# Side-chain preferences of a minibinder against a Vibrio membrane protein

Target, a membrane protein from Vibrio: MNQRSKKLTWTFVTLLVMFFLFWGAKTYSENYRVKAEKELDHVHGELQVVVDVMNQPYLFPLDNRSLLQNYASFNTSPRFPNLYHAAIDYRVEPGSPVYAVADGVVSFSGEMDGYAGLVVIDHSKESLYSLYGHLSLKSDMVDLGPVKRGDIVGYIAEPSESYGIGTVSHLHFALRLGEKADYSSRGDERWMAGYTERHPIFSGFIDPERFILQTVRWNQS

Starting minibinder, 67 residues: MLSPESEALFSTPEFDEFADRFIRNKASELREAAVRYGASPWAMAELDRGLRFIARRAYRKEVERRR

The binder meets the target with its second and third helices and the loop between them. Helix 2 lies against a target helix bearing L40 and V43. Binder residues A34, Y37, A39, A43 and L47 gather around target F202, while binder F53 and I54 rest on target L177.

All structures and changes in binding described here are computational predictions rather than experimental observations. Each variant is built on and compared with the incumbent, the best design up to that point. Target residues are identified as such; all others belong to the binder.

## Helices 2 and 3 and the connecting loop

Variant 1, F22→I with L30→I, is expected to reduce affinity sharply. L30 lies against target V43 and H44, whereas F22 has no stable partner on the target. The variant cannot be placed with confidence. Isoleucine branches close to the backbone and may sit less comfortably in helix 2, though either mutation could be responsible.

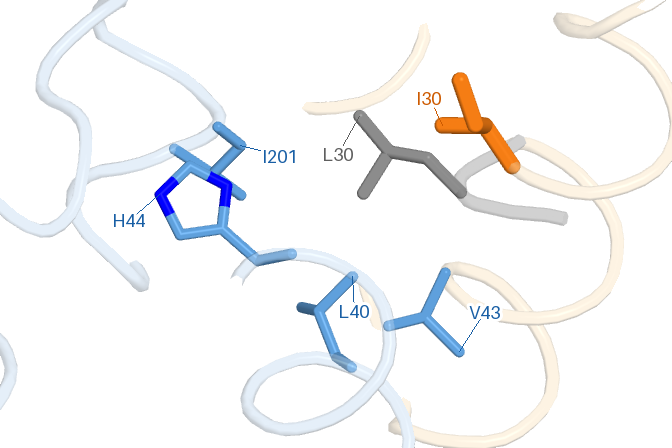
L30→I overlaid on the incumbent's pose near target L40, V43, H44 and I201, with the old side chain gray, the new one orange and target residues blue. Throughout, dashed lines are the polar contacts of just the one model drawn; the description keeps to bonds found in a majority of the models.

Variant 2 combines A27→E with A43→I and is far inferior by the score. A27 makes no consistent contact, but A43 sits against target R198 and F202. No reliable binding geometry emerges, so the contacts cannot distinguish a poor fit of the β-branched isoleucine from an effect of the added charge.

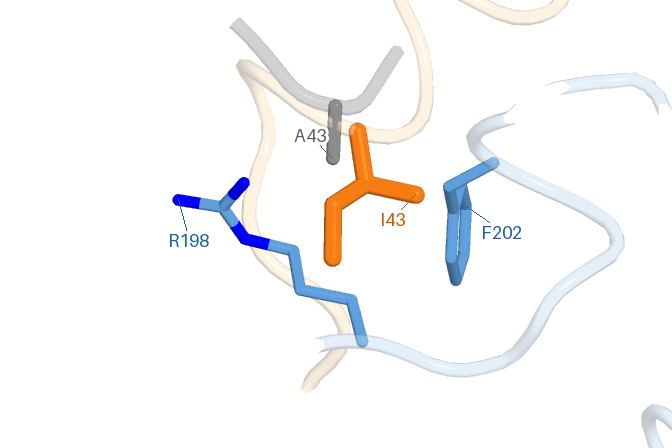
A43→I superimposed on the incumbent's pose, beside target R198 and F202.

With A39→Y and F53→K, variant 3 is much less likely to bind, by the model. In the incumbent, loop residue A39 touches target F202, and F53 covers target L177, G178 and D182 while its backbone hydrogen-bonds to target S127. The variant's placement is uncertain. Tyrosine may crowd the loop against target F202, but its effect is not separated from that of lysine.

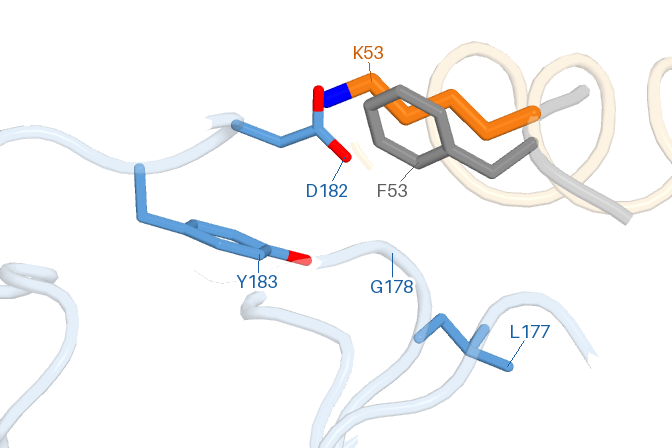
F53→K laid onto the incumbent's pose, with target L177, G178, D182 and Y183.

The pairing of K26→M and G50→D in variant 4 is computed to be strongly unfavorable. K26 has no persistent contact at this stage, and G50 only grazes target L177. Aspartate would bring a charge close to that nonpolar side chain, a plausible cost, although there is no dependable complex in which to check it.

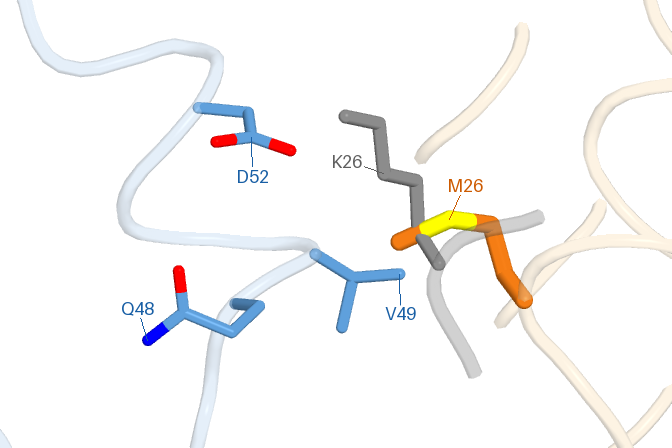
K26→M overlaid on the incumbent's pose, near target Q48, V49 and D52.

Variant 5 carries W42→E alone and is expected to enhance affinity greatly. The tryptophan merely brushes target R198, and the glutamate has no stable target contact, so direct contacts do not explain the gain. Replacing a large, little-used aromatic group with a soluble, helix-compatible one may help, as may negative charge in the vicinity of target R198. This variant becomes the incumbent.

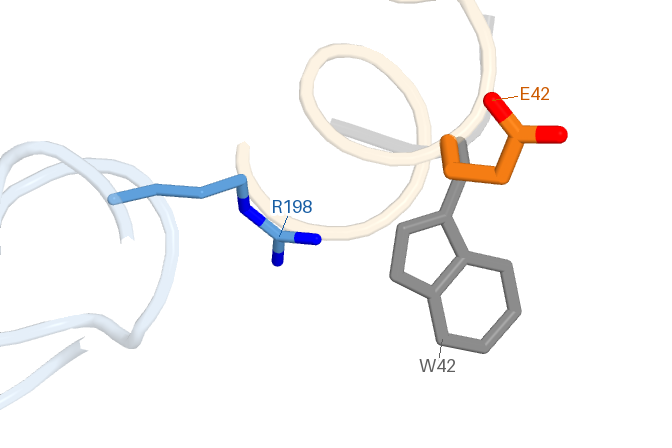
W42→E beside target R198.

## Helix 3 and the surface around target L177

Variant 6 adds F22→V and F53→D and is far inferior by the score. In the current incumbent, F22 rests on target V49, and F53 still covers target L177, G178 and D182. The variant has no trustworthy placement. Valine may fall short of target V49, and aspartate may be repelled by target D182.

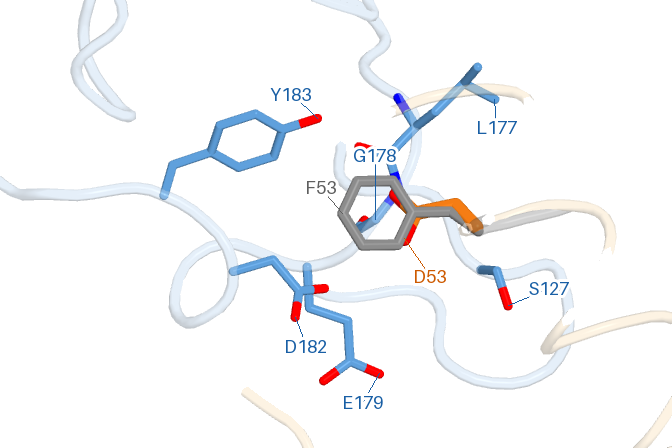
F53→D superimposed on the incumbent's pose, among target S127, L177, G178, E179, D182 and Y183.

D16→Q and F53→H together make variant 7 much less likely to bind, by the model. D16 has no steady contact with the target, which casts suspicion on the exchange of phenylalanine for a smaller, more polar ring beside target L177. However, the new contacts are unresolved, and an indirect effect of Q16 remains possible.

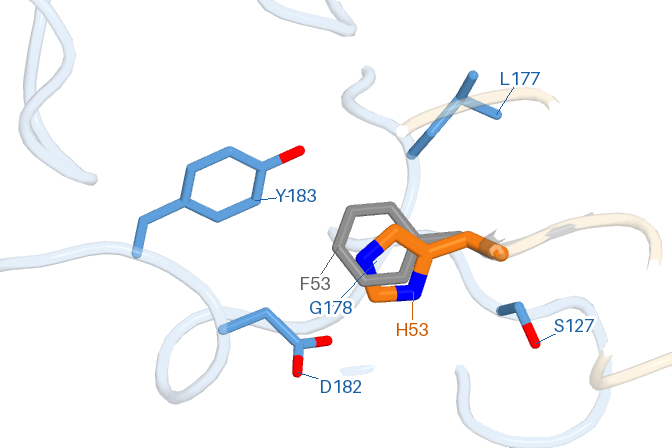
F53→H laid onto the incumbent's pose, with target S127, L177, G178, D182 and Y183.

Variant 8, L30→R with G50→Y, is expected to reduce affinity. R30 trades the leucine's packing on target V43, H44 and L47 for a salt bridge to target E46. Where glycine scarcely reaches target L177, Y50 contacts target L177, F202 and G204 and hydrogen-bonds to the backbone of target S203. The binder shifts: L2, S3 and S6 engage target E179, while A33, A34 and Y37 lose target L40, F202 and E37, respectively. The new contacts apparently fail to compensate for the disturbed seating of helix 2.

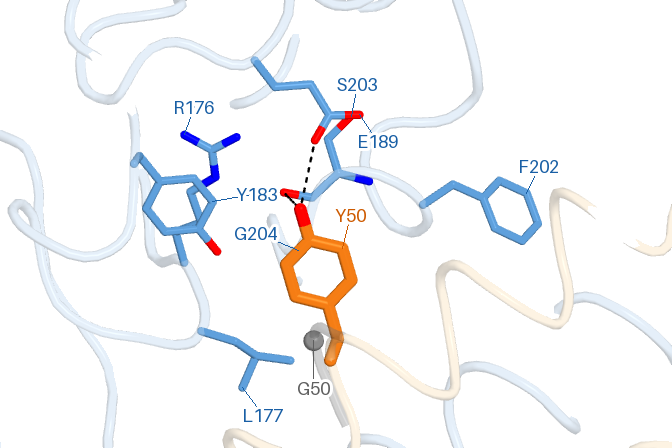
G50→Y with target R176, L177, Y183, E189, F202, S203 and G204.

In variant 9, F53→K and R57→A are computed to be favorable, and both are carried forward. K53 keeps the backbone hydrogen bond to target S127 and lies along target G178, D182 and Y183. A57 retains target V53 and exchanges target K125 for target E126 and S127, while R49 loses its hydrogen bond to the backbone of target D182. Lysine may suit the nearby acid, and removing arginine may ease repulsion from target K125; neither effect is isolated. Lysine is thus acceptable at position 53 here, suggesting that variant 3 suffers from Y39 or from its different background.

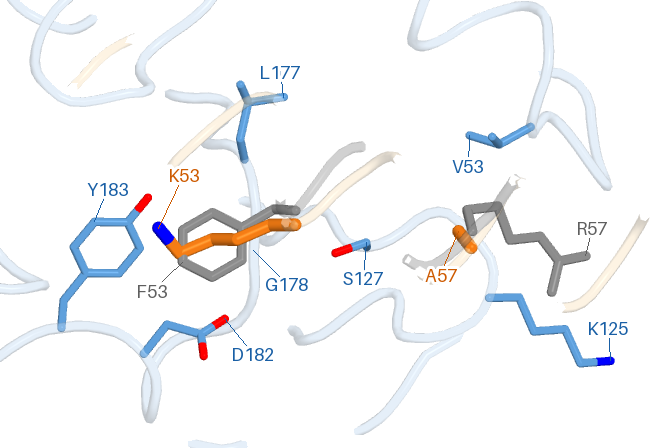
F53→K and R57→A with target V53, K125, S127, L177, G178, D182 and Y183.

## The ends of the binder

The single mutation K61→I leaves variant 10 far inferior by the score. K61 touches target V53 and donates a hydrogen bond to the backbone of target M54. An isoleucine side chain cannot supply that bond, which may be why the variant finds no convincing position on the target.

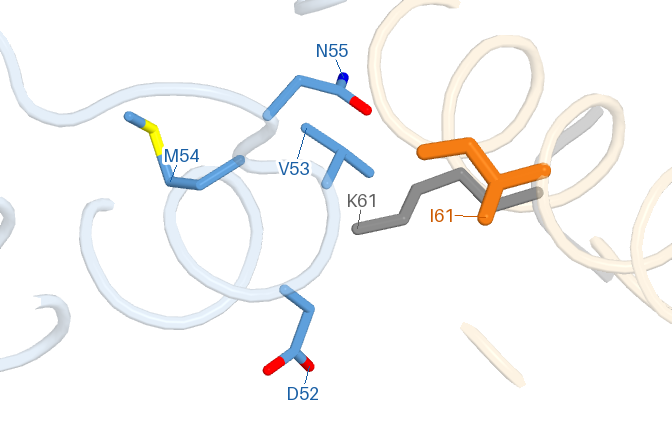
K61→I overlaid on the incumbent's pose, near target D52, V53, M54 and N55.

Variant 11 introduces M1→S and M44→Y and is expected to reduce affinity substantially. Neither methionine consistently touches the target in the incumbent, and the variant's binding geometry is uncertain, so contacts offer no explanation. An effect on the binder's own packing is conceivable.

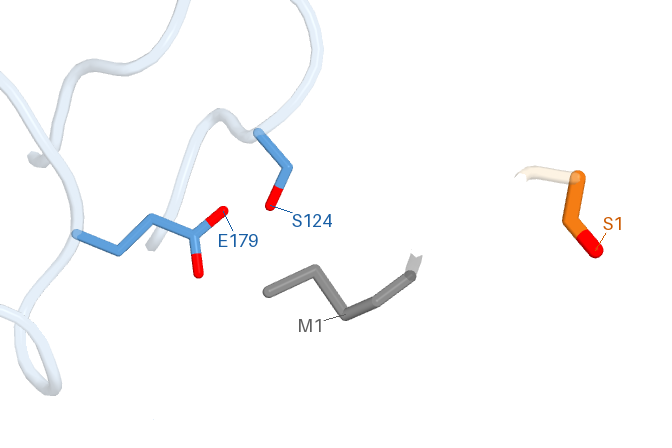
M1→S superimposed on the incumbent's pose, with target S124 and E179.

## The patch around target F202

With E29→W and A43→L, variant 12 is less likely to bind, by the model. W29 settles against target V43, which glutamate hardly reaches, and L43 keeps the alanine's partners, target R198 and F202. M1 gains a backbone hydrogen bond with target A181 and F22 reaches target V53, but Y37 loses its hydrogen bond to target Y84. The added hydrophobic bulk brings no net benefit, and these mixed changes reveal no single cause.

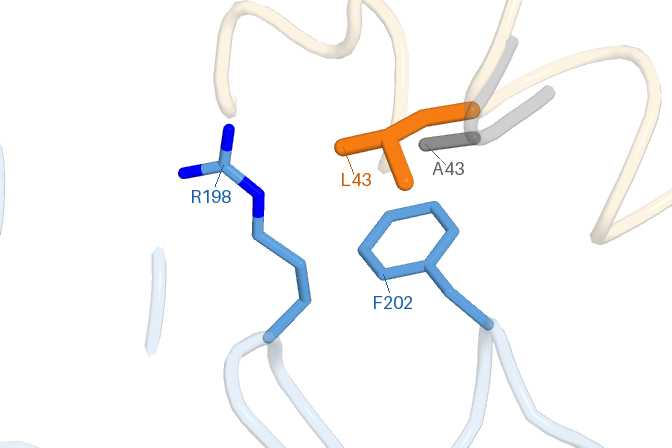
A43→L beside target R198 and F202.

Variant 13, L47→I, is computed to be strongly unfavorable. Leucine contacts target F202, and isoleucine contacts both target I201 and F202. Elsewhere, A33 parts from target L40, and Y37 loses its hydrogen bond to target Y84. Because the two side chains are isomers, the penalty probably reflects shape: β-branching may disturb helix 3 or its fit, even while touching more of the target.

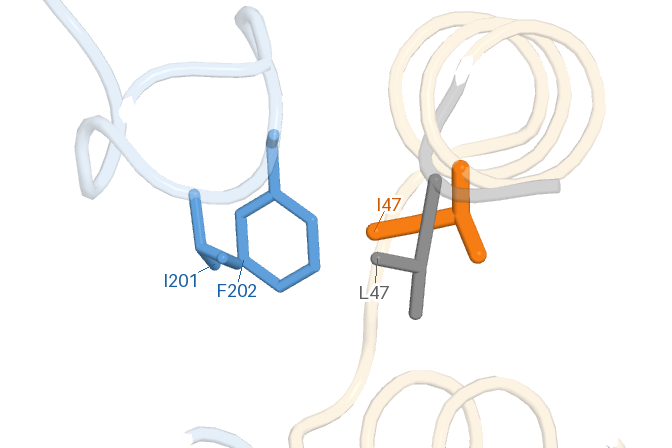
L47→I with target I201 and F202.

## Target V49, V50 and V53 and the neighboring patches

Y37→R and I54→S make variant 14 far inferior by the score. Y37 lies against target A36, E37, L40 and F202 and hydrogen-bonds to target Y84, while I54 nestles among target V50, V53, S127 and L177. No reliable complex is obtained. Both mutations put strongly polar groups at largely nonpolar contacts, and either could account for the loss.

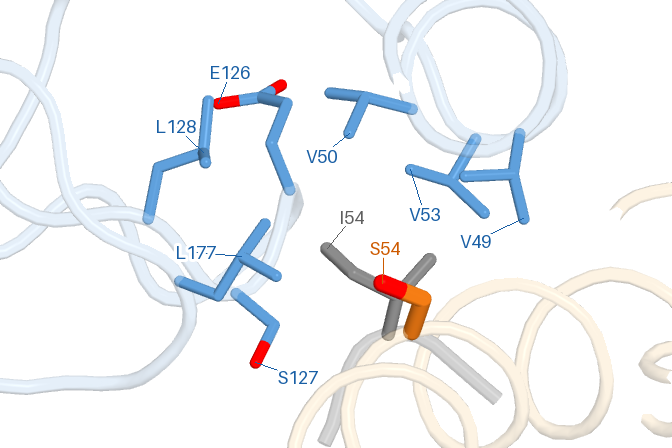
I54→S laid onto the incumbent's pose, among target V49, V50, V53, E126, S127, L128 and L177.

Variant 15 pairs F22→E with K26→M and is much less likely to bind, by the model. Both original residues rest on target V49, and K26 now also forms a salt bridge with target D52. The variant's contacts are unresolved, but methionine cannot preserve that bridge, and glutamate would place an acid beside a nonpolar surface and near target D52.

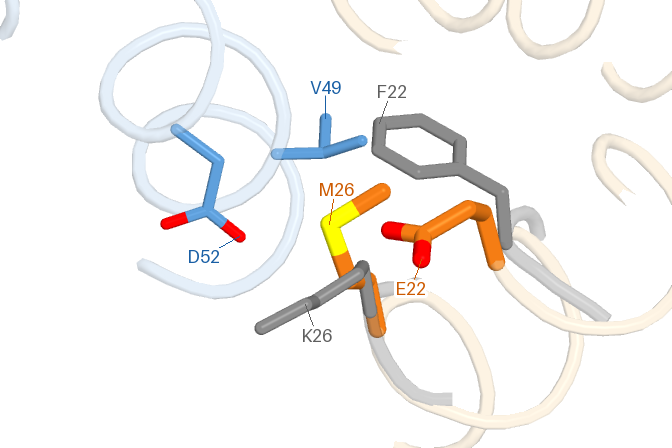
K26→M and F22→E overlaid on the incumbent's pose, near target V49 and D52.

Variant 16, A43→E with I54→L, is superior by the score and becomes the incumbent. E43 keeps the contacts with target R198 and F202. L54 retains target V50, V53 and L177 and exchanges target S127 for target V49, while M1 gains a backbone hydrogen bond with target A181. Leucine may fit the valine cluster better, and glutamate may complement target R198, although no salt bridge appears. The contacts of A33 with target L40 and of Y37 with target Y84 disappear here too, so their loss alone is unlikely to explain variants 12 and 13.

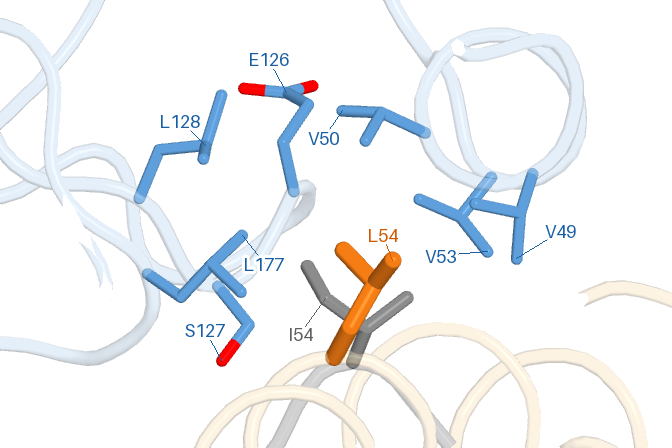
I54→L among target V49, V50, V53, E126, S127, L128 and L177.

In variant 17, Y37→A and L54→V are expected to reduce affinity. A37 keeps target L40 and picks up target A36 but no longer reaches target F202. V54 holds target V50 and L177 while giving up target V49 and V53. Both side chains shrink, and thinner hydrophobic coverage is the likely cost.

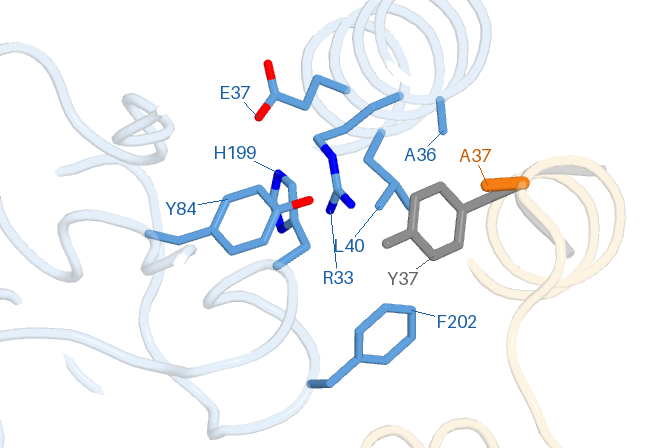
Y37→A with target R33, A36, E37, L40, Y84, H199 and F202.

Variant 18 combines F22→G with L47→V and is computed to be highly unfavorable. In the incumbent, F22 spans target V49 and V53, and L47 meets target F202. The variant cannot be positioned reliably. Glycine removes the ring and may loosen helix 2, while valine repeats the β-branching of variant 13 with a shorter reach.

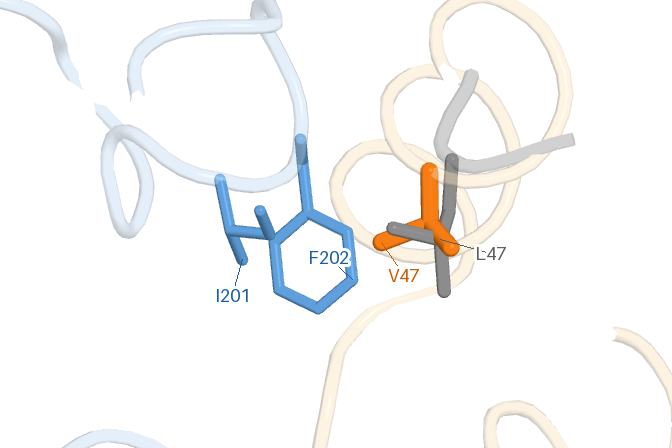
L47→V superimposed on the incumbent's pose, beside target I201 and F202.

## The interface as a whole

The best design overall is variant 16, which carries W42→E, A43→E, F53→K, I54→L and R57→A. By the model, it is far more likely to bind than the starting design, and its interface is predicted with confidence.

Its sequence is: MLSPESEALFSTPEFDEFADRFIRNKASELREAAVRYGASPEEMAELDRGLRKLARAAYRKEVERRR

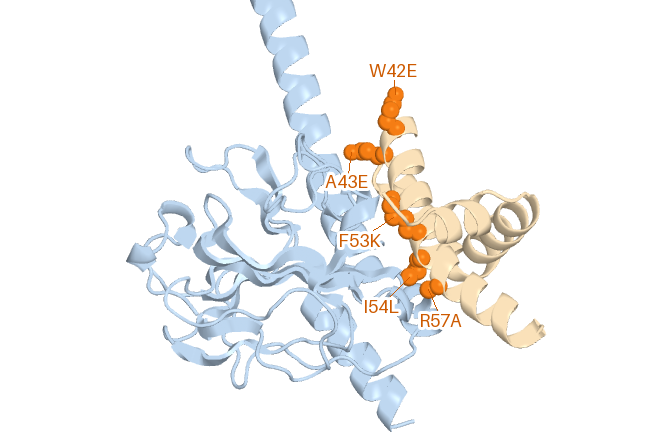
The whole final complex, with the target pale blue, the binder pale orange and side chains that differ from the start as orange spheres.

The predictions favor a binder that covers two nonpolar patches. Target F202 is enclosed by A34, Y37, A39, E43 and L47, with A33 on nearby target V43. Leucine is strongly preferred to isoleucine at position 47. Target V49, V50, V53 and L177 form the other patch, covered by an aromatic F22 and a leucine at position 54, although the evidence for these two comes from paired mutations.

Around these patches, the predictions favor long polar side chains. K61 hydrogen-bonds to the backbone of target M54, and R60 to that of target S124. R56 forms a salt bridge with target D182, and K53 lies against the same acid, accompanied by a small alanine at position 57. At position 42, off the contact surface, glutamate is much preferred to tryptophan.

Changes to avoid, by the model, include isoleucine at position 47 or 61 and, less certainly, smaller or charged replacements for F22, Y37 and L54, aspartate or histidine at position 53, bulk at position 39, and aspartate or tyrosine at position 50. Additional contacts alone do not raise predicted affinity; the shape and polarity of each side chain appear to matter more.